# Editing an antibody Fv against a Daphnia Swi5-dependent repair protein

A lone tryptophan sits among polar side chains on a helical stretch of the target, the Swi5-dependent recombination DNA repair protein 1 homolog from Daphnia. The binder was an antibody Fv aimed at that stretch and a nearby loop. All structures and binding outcomes here were computed, and none was measured.

Target sequence: MENSMEQIIKRIKEKEEILRKLKMVKLHRAKHNTTELENLIKEWLGVCQQTLQDLEQKLKDQSSDSADIGIPKILEHLNIEPELVGYSIEDEMFTN

Starting Fv: VH: EVQLVESGGGLVQPGGSLRLSCAASGFTLSDYDMHWVRQAPGKGLEWVASIDPDDGDTYYADSVKGRFTISADTSKNTAYLQMNSLRAEDTAVYYCARDLRSPHPLLRGRFDYWGQGTLVTVSS VL: DIQMTQSPSSLSASVGDRVTITCRASQSVTNLIAWYQQKPGKAPKLLIYSTDILYSGVPSRFSGSRSGTDFTLTISSLQPEDFATYYCQQADTYTGTITFGQGTKVEIK

Backbone model:
Amino acid sequence: MENSMEQIIKRIKEKEEILRKLKMVKLHRAKHNTTELENLIKEWLGVCQQTLQDLEQKLKDQSSDSADIGIPKILEHLNIEPELVGYSIEDEMFTN
Amino acid sequence: EVQLVESGGGLVQPGGSLRLSCAASGFTLSDYDMHWVRQAPGKGLEWVASIDPDDGDTYYADSVKGRFTISADTSKNTAYLQMNSLRAEDTAVYYCARDLRSPHPLLRGRFDYWGQGTLVTVSS
Amino acid sequence: DIQMTQSPSSLSASVGDRVTITCRASQSVTNLIAWYQQKPGKAPKLLIYSTDILYSGVPSRFSGSRSGTDFTLTISSLQPEDFATYYCQQADTYTGTITFGQGTKVEIK
Repeated sequence: MENSMEQIIKRIKEKEEILRKLKMVKLHRAKHNTTELENLIKEWLGVCQQTLQDLEQKLKDQSSDSADIGIPKILEHLNIEPELVGYSIEDEMFTN
Repeated sequence: EVQLVESGGGLVQPGGSLRLSCAASGFTLSDYDMHWVRQAPGKGLEWVASIDPDDGDTYYADSVKGRFTISADTSKNTAYLQMNSLRAEDTAVYYCARDLRSPHPLLRGRFDYWGQGTLVTVSS
Repeated sequence: DIQMTQSPSSLSASVGDRVTITCRASQSVTNLIAWYQQKPGKAPKLLIYSTDILYSGVPSRFSGSRSGTDFTLTISSLQPEDFATYYCQQADTYTGTITFGQGTKVEIK
């Protein structure tokens, strides 16, 4: 279980790096083709959100201590700003 | 041109079996997730099954688990739905659908091409 | 399991009207929401995916939006070819399940 959790966290860190690279591409392309770039970023935002939701669910399924499992806690562990992945801490849901 | 053509529908008694085929042309089946979606007469859309042809993972709606099997034969560019232990509530038009190609395996549920559908009637 | 509740179940409208269809998720979901159009006797067609991305070849009068768990399809000026039934769809990649809303029929007034 801990090995599975560490493997999942490693995969999330890999996805975080992909997201950071996509944001750099977004900034570079903003002056050339904003519609295509916006769609690509929306698709990758969806990937990040789905990864976080799958991880949350997998951790809850594998842990008896599910009260400490949630997307805010996962983001905190990964040092990812909630706004980067379209998550509202106040609303406790994805909003973007 | 992308096309999906379903076949194999018909009238069958409760408890019977049918095998549906979805022949694909204009694209390579193994590059796309494939889905079966059904629609009972006068009703809405209901997802039935999915297959990821890269790793062979399959997914089923609870209403058909254990009775239906989705498969693909990449050499024939064809997907299949084996339906066993059919019930009256399985009566529907069955569509096959292709998922939009994605550079990332987590992007699903964007069915960009559909077949014409094949009618399955389960009646005594 | 995630439920997608569409409203209204049907509506009557005239050519040129602005039409709004809402789909509510029973819990928090990602932005991976799609919209389909279906005409009688025909297969569905993809309109919108990832909440607001217009599928290739779909007219720009179609748009999608989100507010929390409410997802909206808007047709800014209804055309004769837009009289159809519309479905939203959610995909859950953890379980591999896909859920359609129950449909909204748009009819000629």

HC and LC mark the binder's heavy and light chains, numbered sequentially along each; residues without a chain label belong to the target. Each mutant was built on and compared with the reference, the best design up to that point.

## HC H104I + HC L107F

In CDR-H3, HC H104 lay against W44 and V47, and HC L107 against E43 and V47. Computed binding went down, and the mutant had no reliable pose. Shape may matter more here than added hydrophobicity, though either edit could have been responsible.

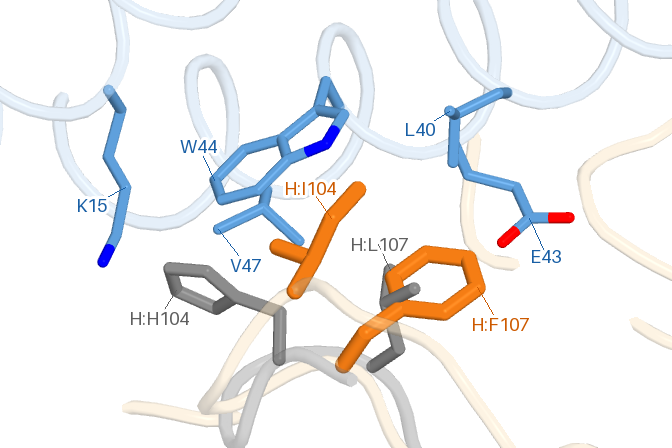
HC H104I + HC L107F near E43, W44 and V47, with old side chains gray, new ones orange and target residues blue. In every panel, a dashed line is a polar contact in that particular model; the text goes by what most predictions agree on, which may be fewer bonds.

## LC T51N + LC T93V

LC T51 in CDR-L2 only grazed K42, while LC T93 in CDR-L3 hydrogen-bonded to Q50 and D54. The pair lowered computed binding and left the placement uncertain. Valine lacks threonine's hydroxyl, a plausible cost, but the asparagine may also have contributed.

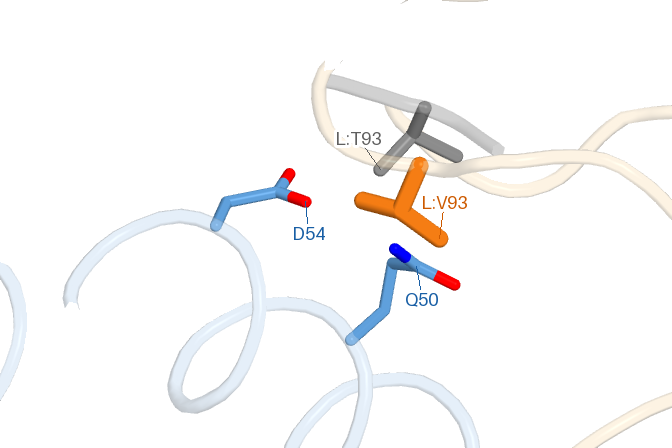
LC T93V near Q50 and D54, overlaid on the reference pose.

## LC I53Q + LC D92S

LC I53 in CDR-L2 rested on N39 and K42, and LC D92 in CDR-L3 sat close to the like-charged D54. Computed binding fell, with no dependable complex to inspect. Any relief from charge repulsion may have been outweighed by losing isoleucine's packing.

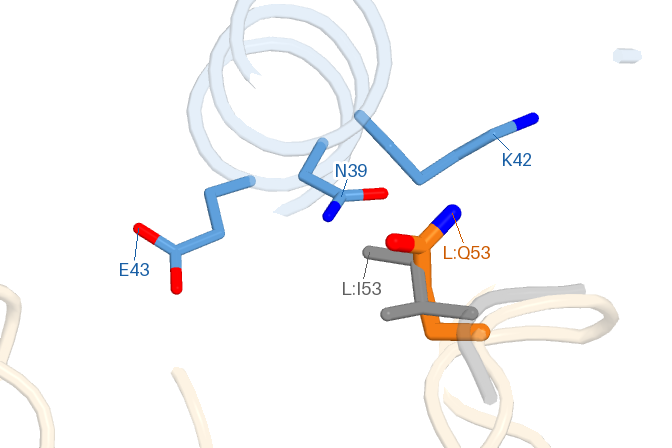
LC I53Q near N39, K42 and E43.

## LC Y49N + LC Y94L

Framework residue LC Y49 hydrogen-bonded to E43. In CDR-L3, LC Y94 lay along D54, Q57 and K58 and hydrogen-bonded to D61. Replacing both sent computed binding down, and no convincing pose emerged. The shorter side chains probably could not reproduce those bonds, though their separate costs are unknown.

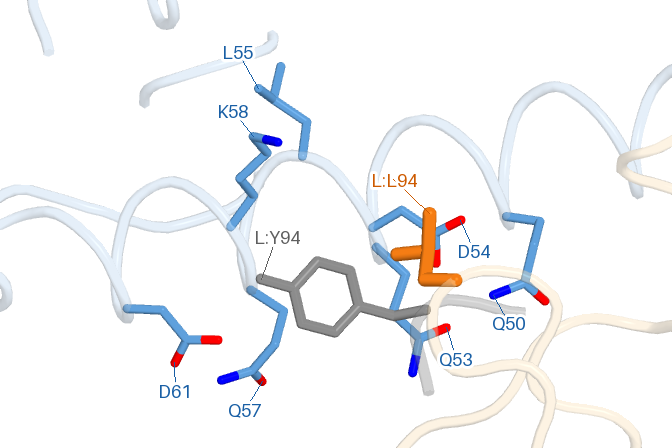
LC Y94L near D54, Q57, K58 and D61, overlaid on the reference pose.

## LC I53D

This edit changed only the isoleucine that covered N39 and K42. Computed binding dropped, and the Fv had no well-defined placement. Although aspartate might pair with a lysine, LC D52 already did so. A second acid likely sacrificed nonpolar packing while adding negative charge near E43.

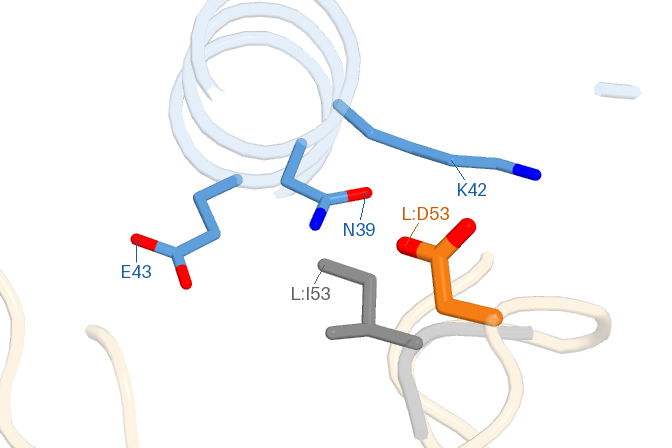
LC I53D near N39, K42 and E43.

## LC S28A

LC S28 in CDR-L1 touched M93 and made a backbone hydrogen bond to Q53. Computed binding stayed about level. Alanine only brushed those two residues, and LC L32 lost its contact with G46, so these contacts seemed dispensable in this design. The reference was unchanged.

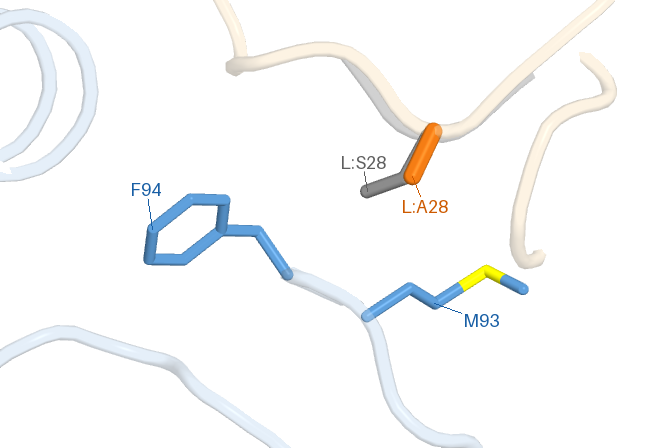
LC S28A near M93 and F94.

## LC V29I + LC L32I

In CDR-L1, LC V29 made glancing contact with Q53 and F94, and LC L32 sat against G46 and Q50. Computed binding went up, making this mutant the reference. Both isoleucines kept their predecessors' contacts. Elsewhere, framework residue LC R66 gained packing on N96, while LC S28 lost its backbone bond to Q53. A subtle loop adjustment is possible, but the contacts do not clearly explain the gain or single out either edit.

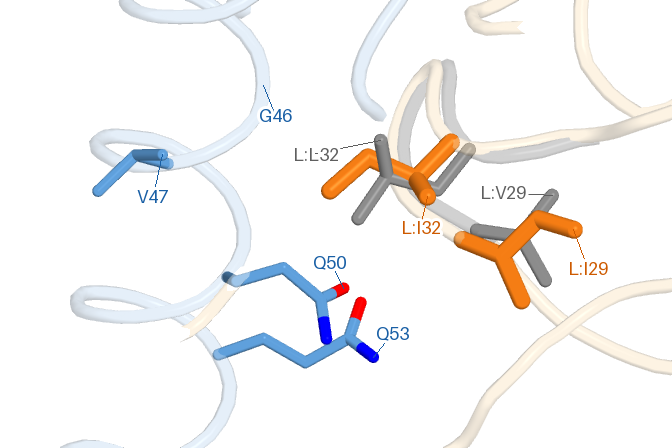
LC V29I + LC L32I near G46, Q50 and Q53.

## HC P103W

HC P103 in CDR-H3 had no consistent contact with the target. With tryptophan there, computed binding rose sharply, and the edit was carried forward. The new side chain packed against L40, E43, W44 and V47 and hydrogen-bonded to E43. An indole probably suits this patch because its broad face covers nonpolar surface while its NH can donate to an acid. The gain came despite LC I32 losing contact with Q50 and LC Y94 losing its backbone bond to D54.

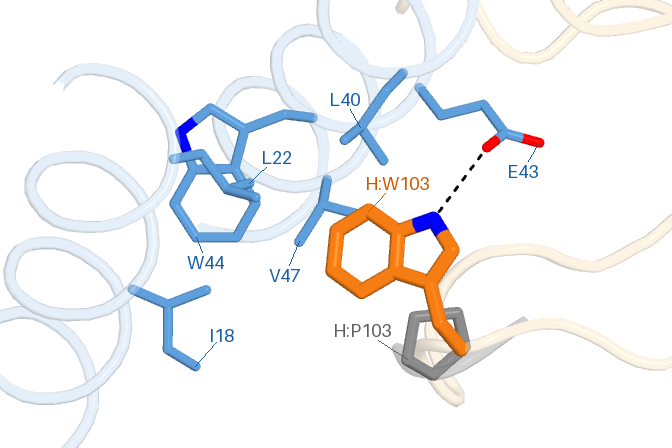
HC P103W near L40, E43, W44 and V47.

## LC T93V

Now edited alone, LC T93 had been packing on Q50 and hydrogen-bonding to Q50 and D54. Computed binding declined. Valine kept the packing but made neither bond; LC T30 also lost its bond to Q50, and LC Y94 its packing on D61. Since valine and threonine are nearly the same shape, the hydroxyl was probably what mattered.

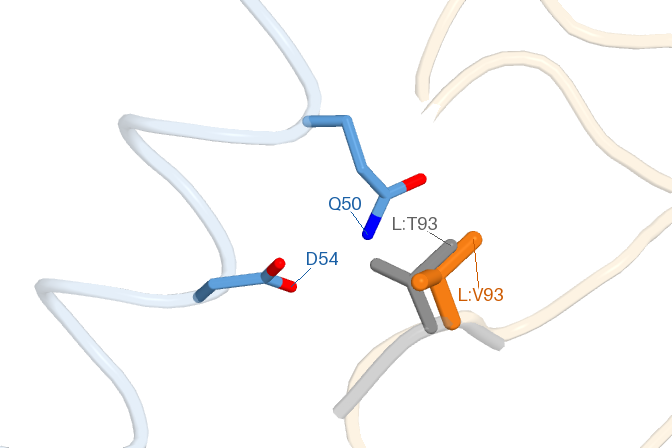
LC T93V near Q50 and D54.

## HC W103Y + LC I29L

HC W103 covered the patch around W44 and bonded to E43, whereas LC I29 scarcely reached Q53 and F94. Computed binding went down steeply, leaving no trustworthy pose. Tyrosine may have covered the patch less well, or leucine's different branching may have disturbed CDR-L1; the pair cannot distinguish these.

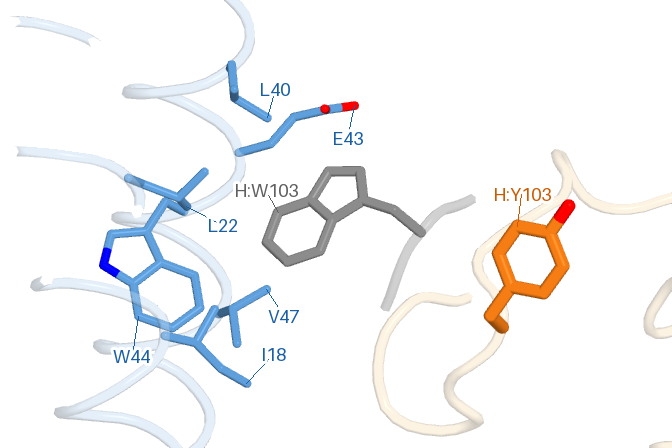
HC W103Y near L40, E43, W44 and V47, overlaid on the reference pose.

## LC I29E

Here the sole edit was at LC I29, with its faint contacts to Q53 and F94. A large fall in computed binding followed, and the pose became uncertain. Such light contacts hardly explain it. This position commonly points inward to support CDR-L1, where a charge would be costly to bury.

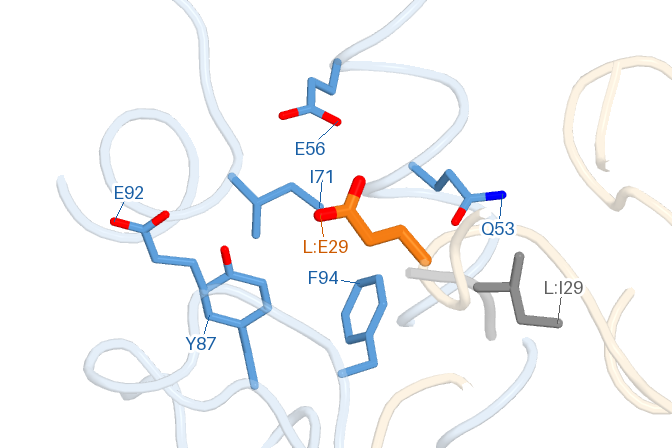
LC I29E near Q53 and F94, overlaid on the reference pose.

## LC Y94D

LC Y94 spanned D54, Q57, K58 and D61, with a hydrogen bond to D61. Aspartate drove computed binding far down and gave no credible pose. It probably both removed the ring's broad contact and brought a negative charge between two target acids.

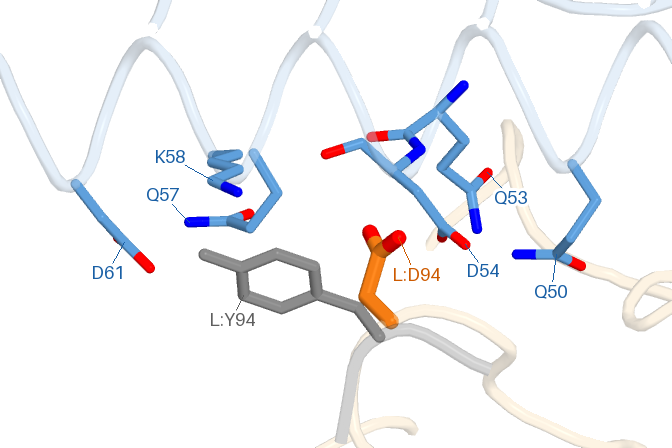
LC Y94D near D54, Q57, K58 and D61, overlaid on the reference pose.

## LC A91T + LC Y94W

LC A91 in CDR-L3 just skimmed Q50, and LC Y94 lay along the helix from D54 to D61. Computed binding dropped heavily, without a settled complex. Tryptophan may have been unable to mimic tyrosine's bond to D61, or threonine may have crowded the loop.

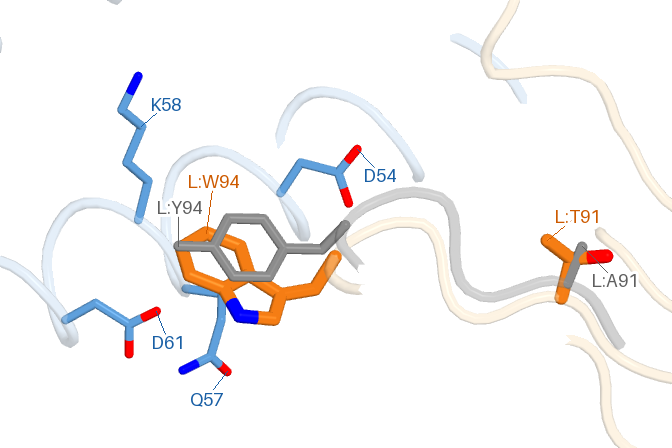
LC A91T + LC Y94W near D54, Q57, K58 and D61, overlaid on the reference pose.

## LC T30S + LC T93S

LC T30 in CDR-L1 touched Q49 and Q50 and hydrogen-bonded to Q50, while LC T93 bonded to Q50 and D54. Computed binding climbed, and this mutant became the reference. Both serines kept those contacts, and LC S30 added a backbone bond to Q53. LC I29 now packed on Q53, and LC I32 regained Q50. Shedding methyl groups while keeping hydroxyls may have let the loops sit closer, though neither edit was tested alone.

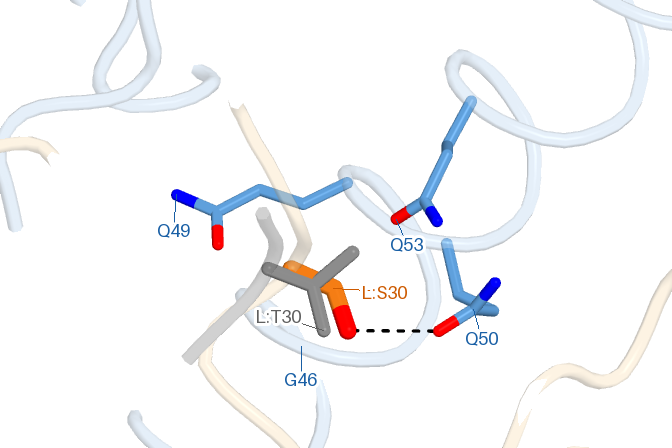
LC T30S near Q49, Q50 and Q53.

## LC S28Y + LC I53F

LC S28 touched M93 and hydrogen-bonded to the backbone of F94, while LC I53 rested on N39, K42 and E43. The two aromatics took computed binding down sharply, and no pose was clear. Either ring may have been too bulky for its place.

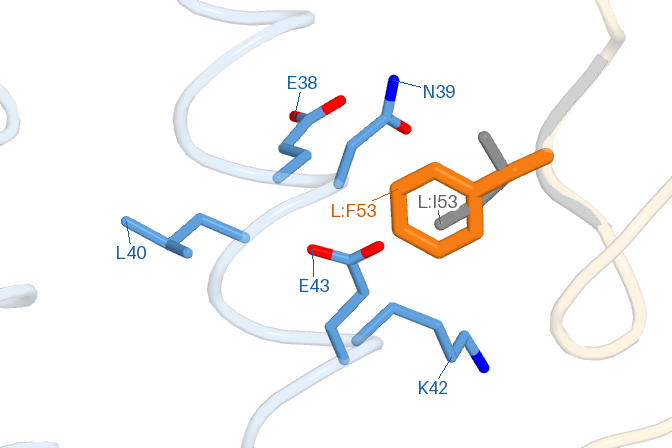
LC I53F near N39, K42 and E43, overlaid on the reference pose.

## The resulting design

The best design carried HC P103W + LC V29I + LC T30S + LC L32I + LC T93S. Its computed binding was far above the starting Fv's, with a confidently predicted interface.

Final Fv: VH: EVQLVESGGGLVQPGGSLRLSCAASGFTLSDYDMHWVRQAPGKGLEWVASIDPDDGDTYYADSVKGRFTISADTSKNTAYLQMNSLRAEDTAVYYCARDLRSWHPLLRGRFDYWGQGTLVTVSS VL: DIQMTQSPSSLSASVGDRVTITCRASQSISNIIAWYQQKPGKAPKLLIYSTDILYSGVPSRFSGSRSGTDFTLTISSLQPEDFATYYCQQADSYTGTITFGQGTKVEIK

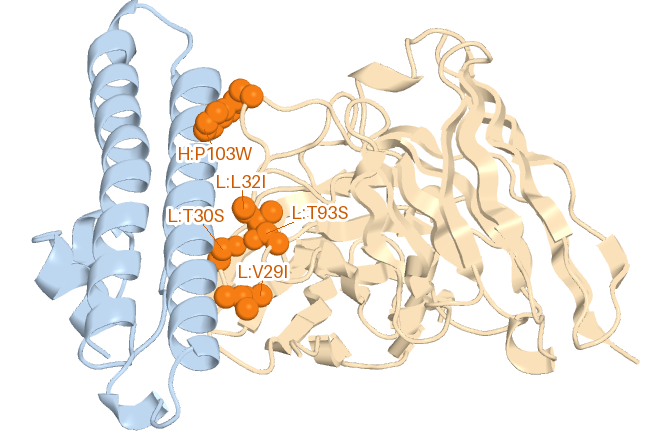
The whole final complex, with the target pale blue, the binder pale orange and side chains that differ from the start as orange spheres.

## What this target wants

The predictions favored tryptophan at HC 103, covering L40 and W44 and bonding to E43, with HC H104 and HC L107 beside it on V47. Around Q50 and D54, they favored small hydroxyl side chains at LC 30 and LC 93. Tyrosine at LC 94, reaching D61, outperformed every mutant that replaced it.

Branched nonpolar side chains suited LC 29, LC 32 and LC 53, with isoleucine at all three in the best design. LC N31, the LC D52 salt bridge to K42, and LC R66 against the F94 to N96 loop also held the modelled interface, though none was edited.

The predictions argued against acids at LC 29, LC 53 and LC 94, and against removing the hydroxyl at LC 93. Extra bulk paid off where a side chain had no steady contact and nonpolar surface lay within reach, but every mutant that put a larger ring into an existing contact lowered computed binding, always alongside a second edit.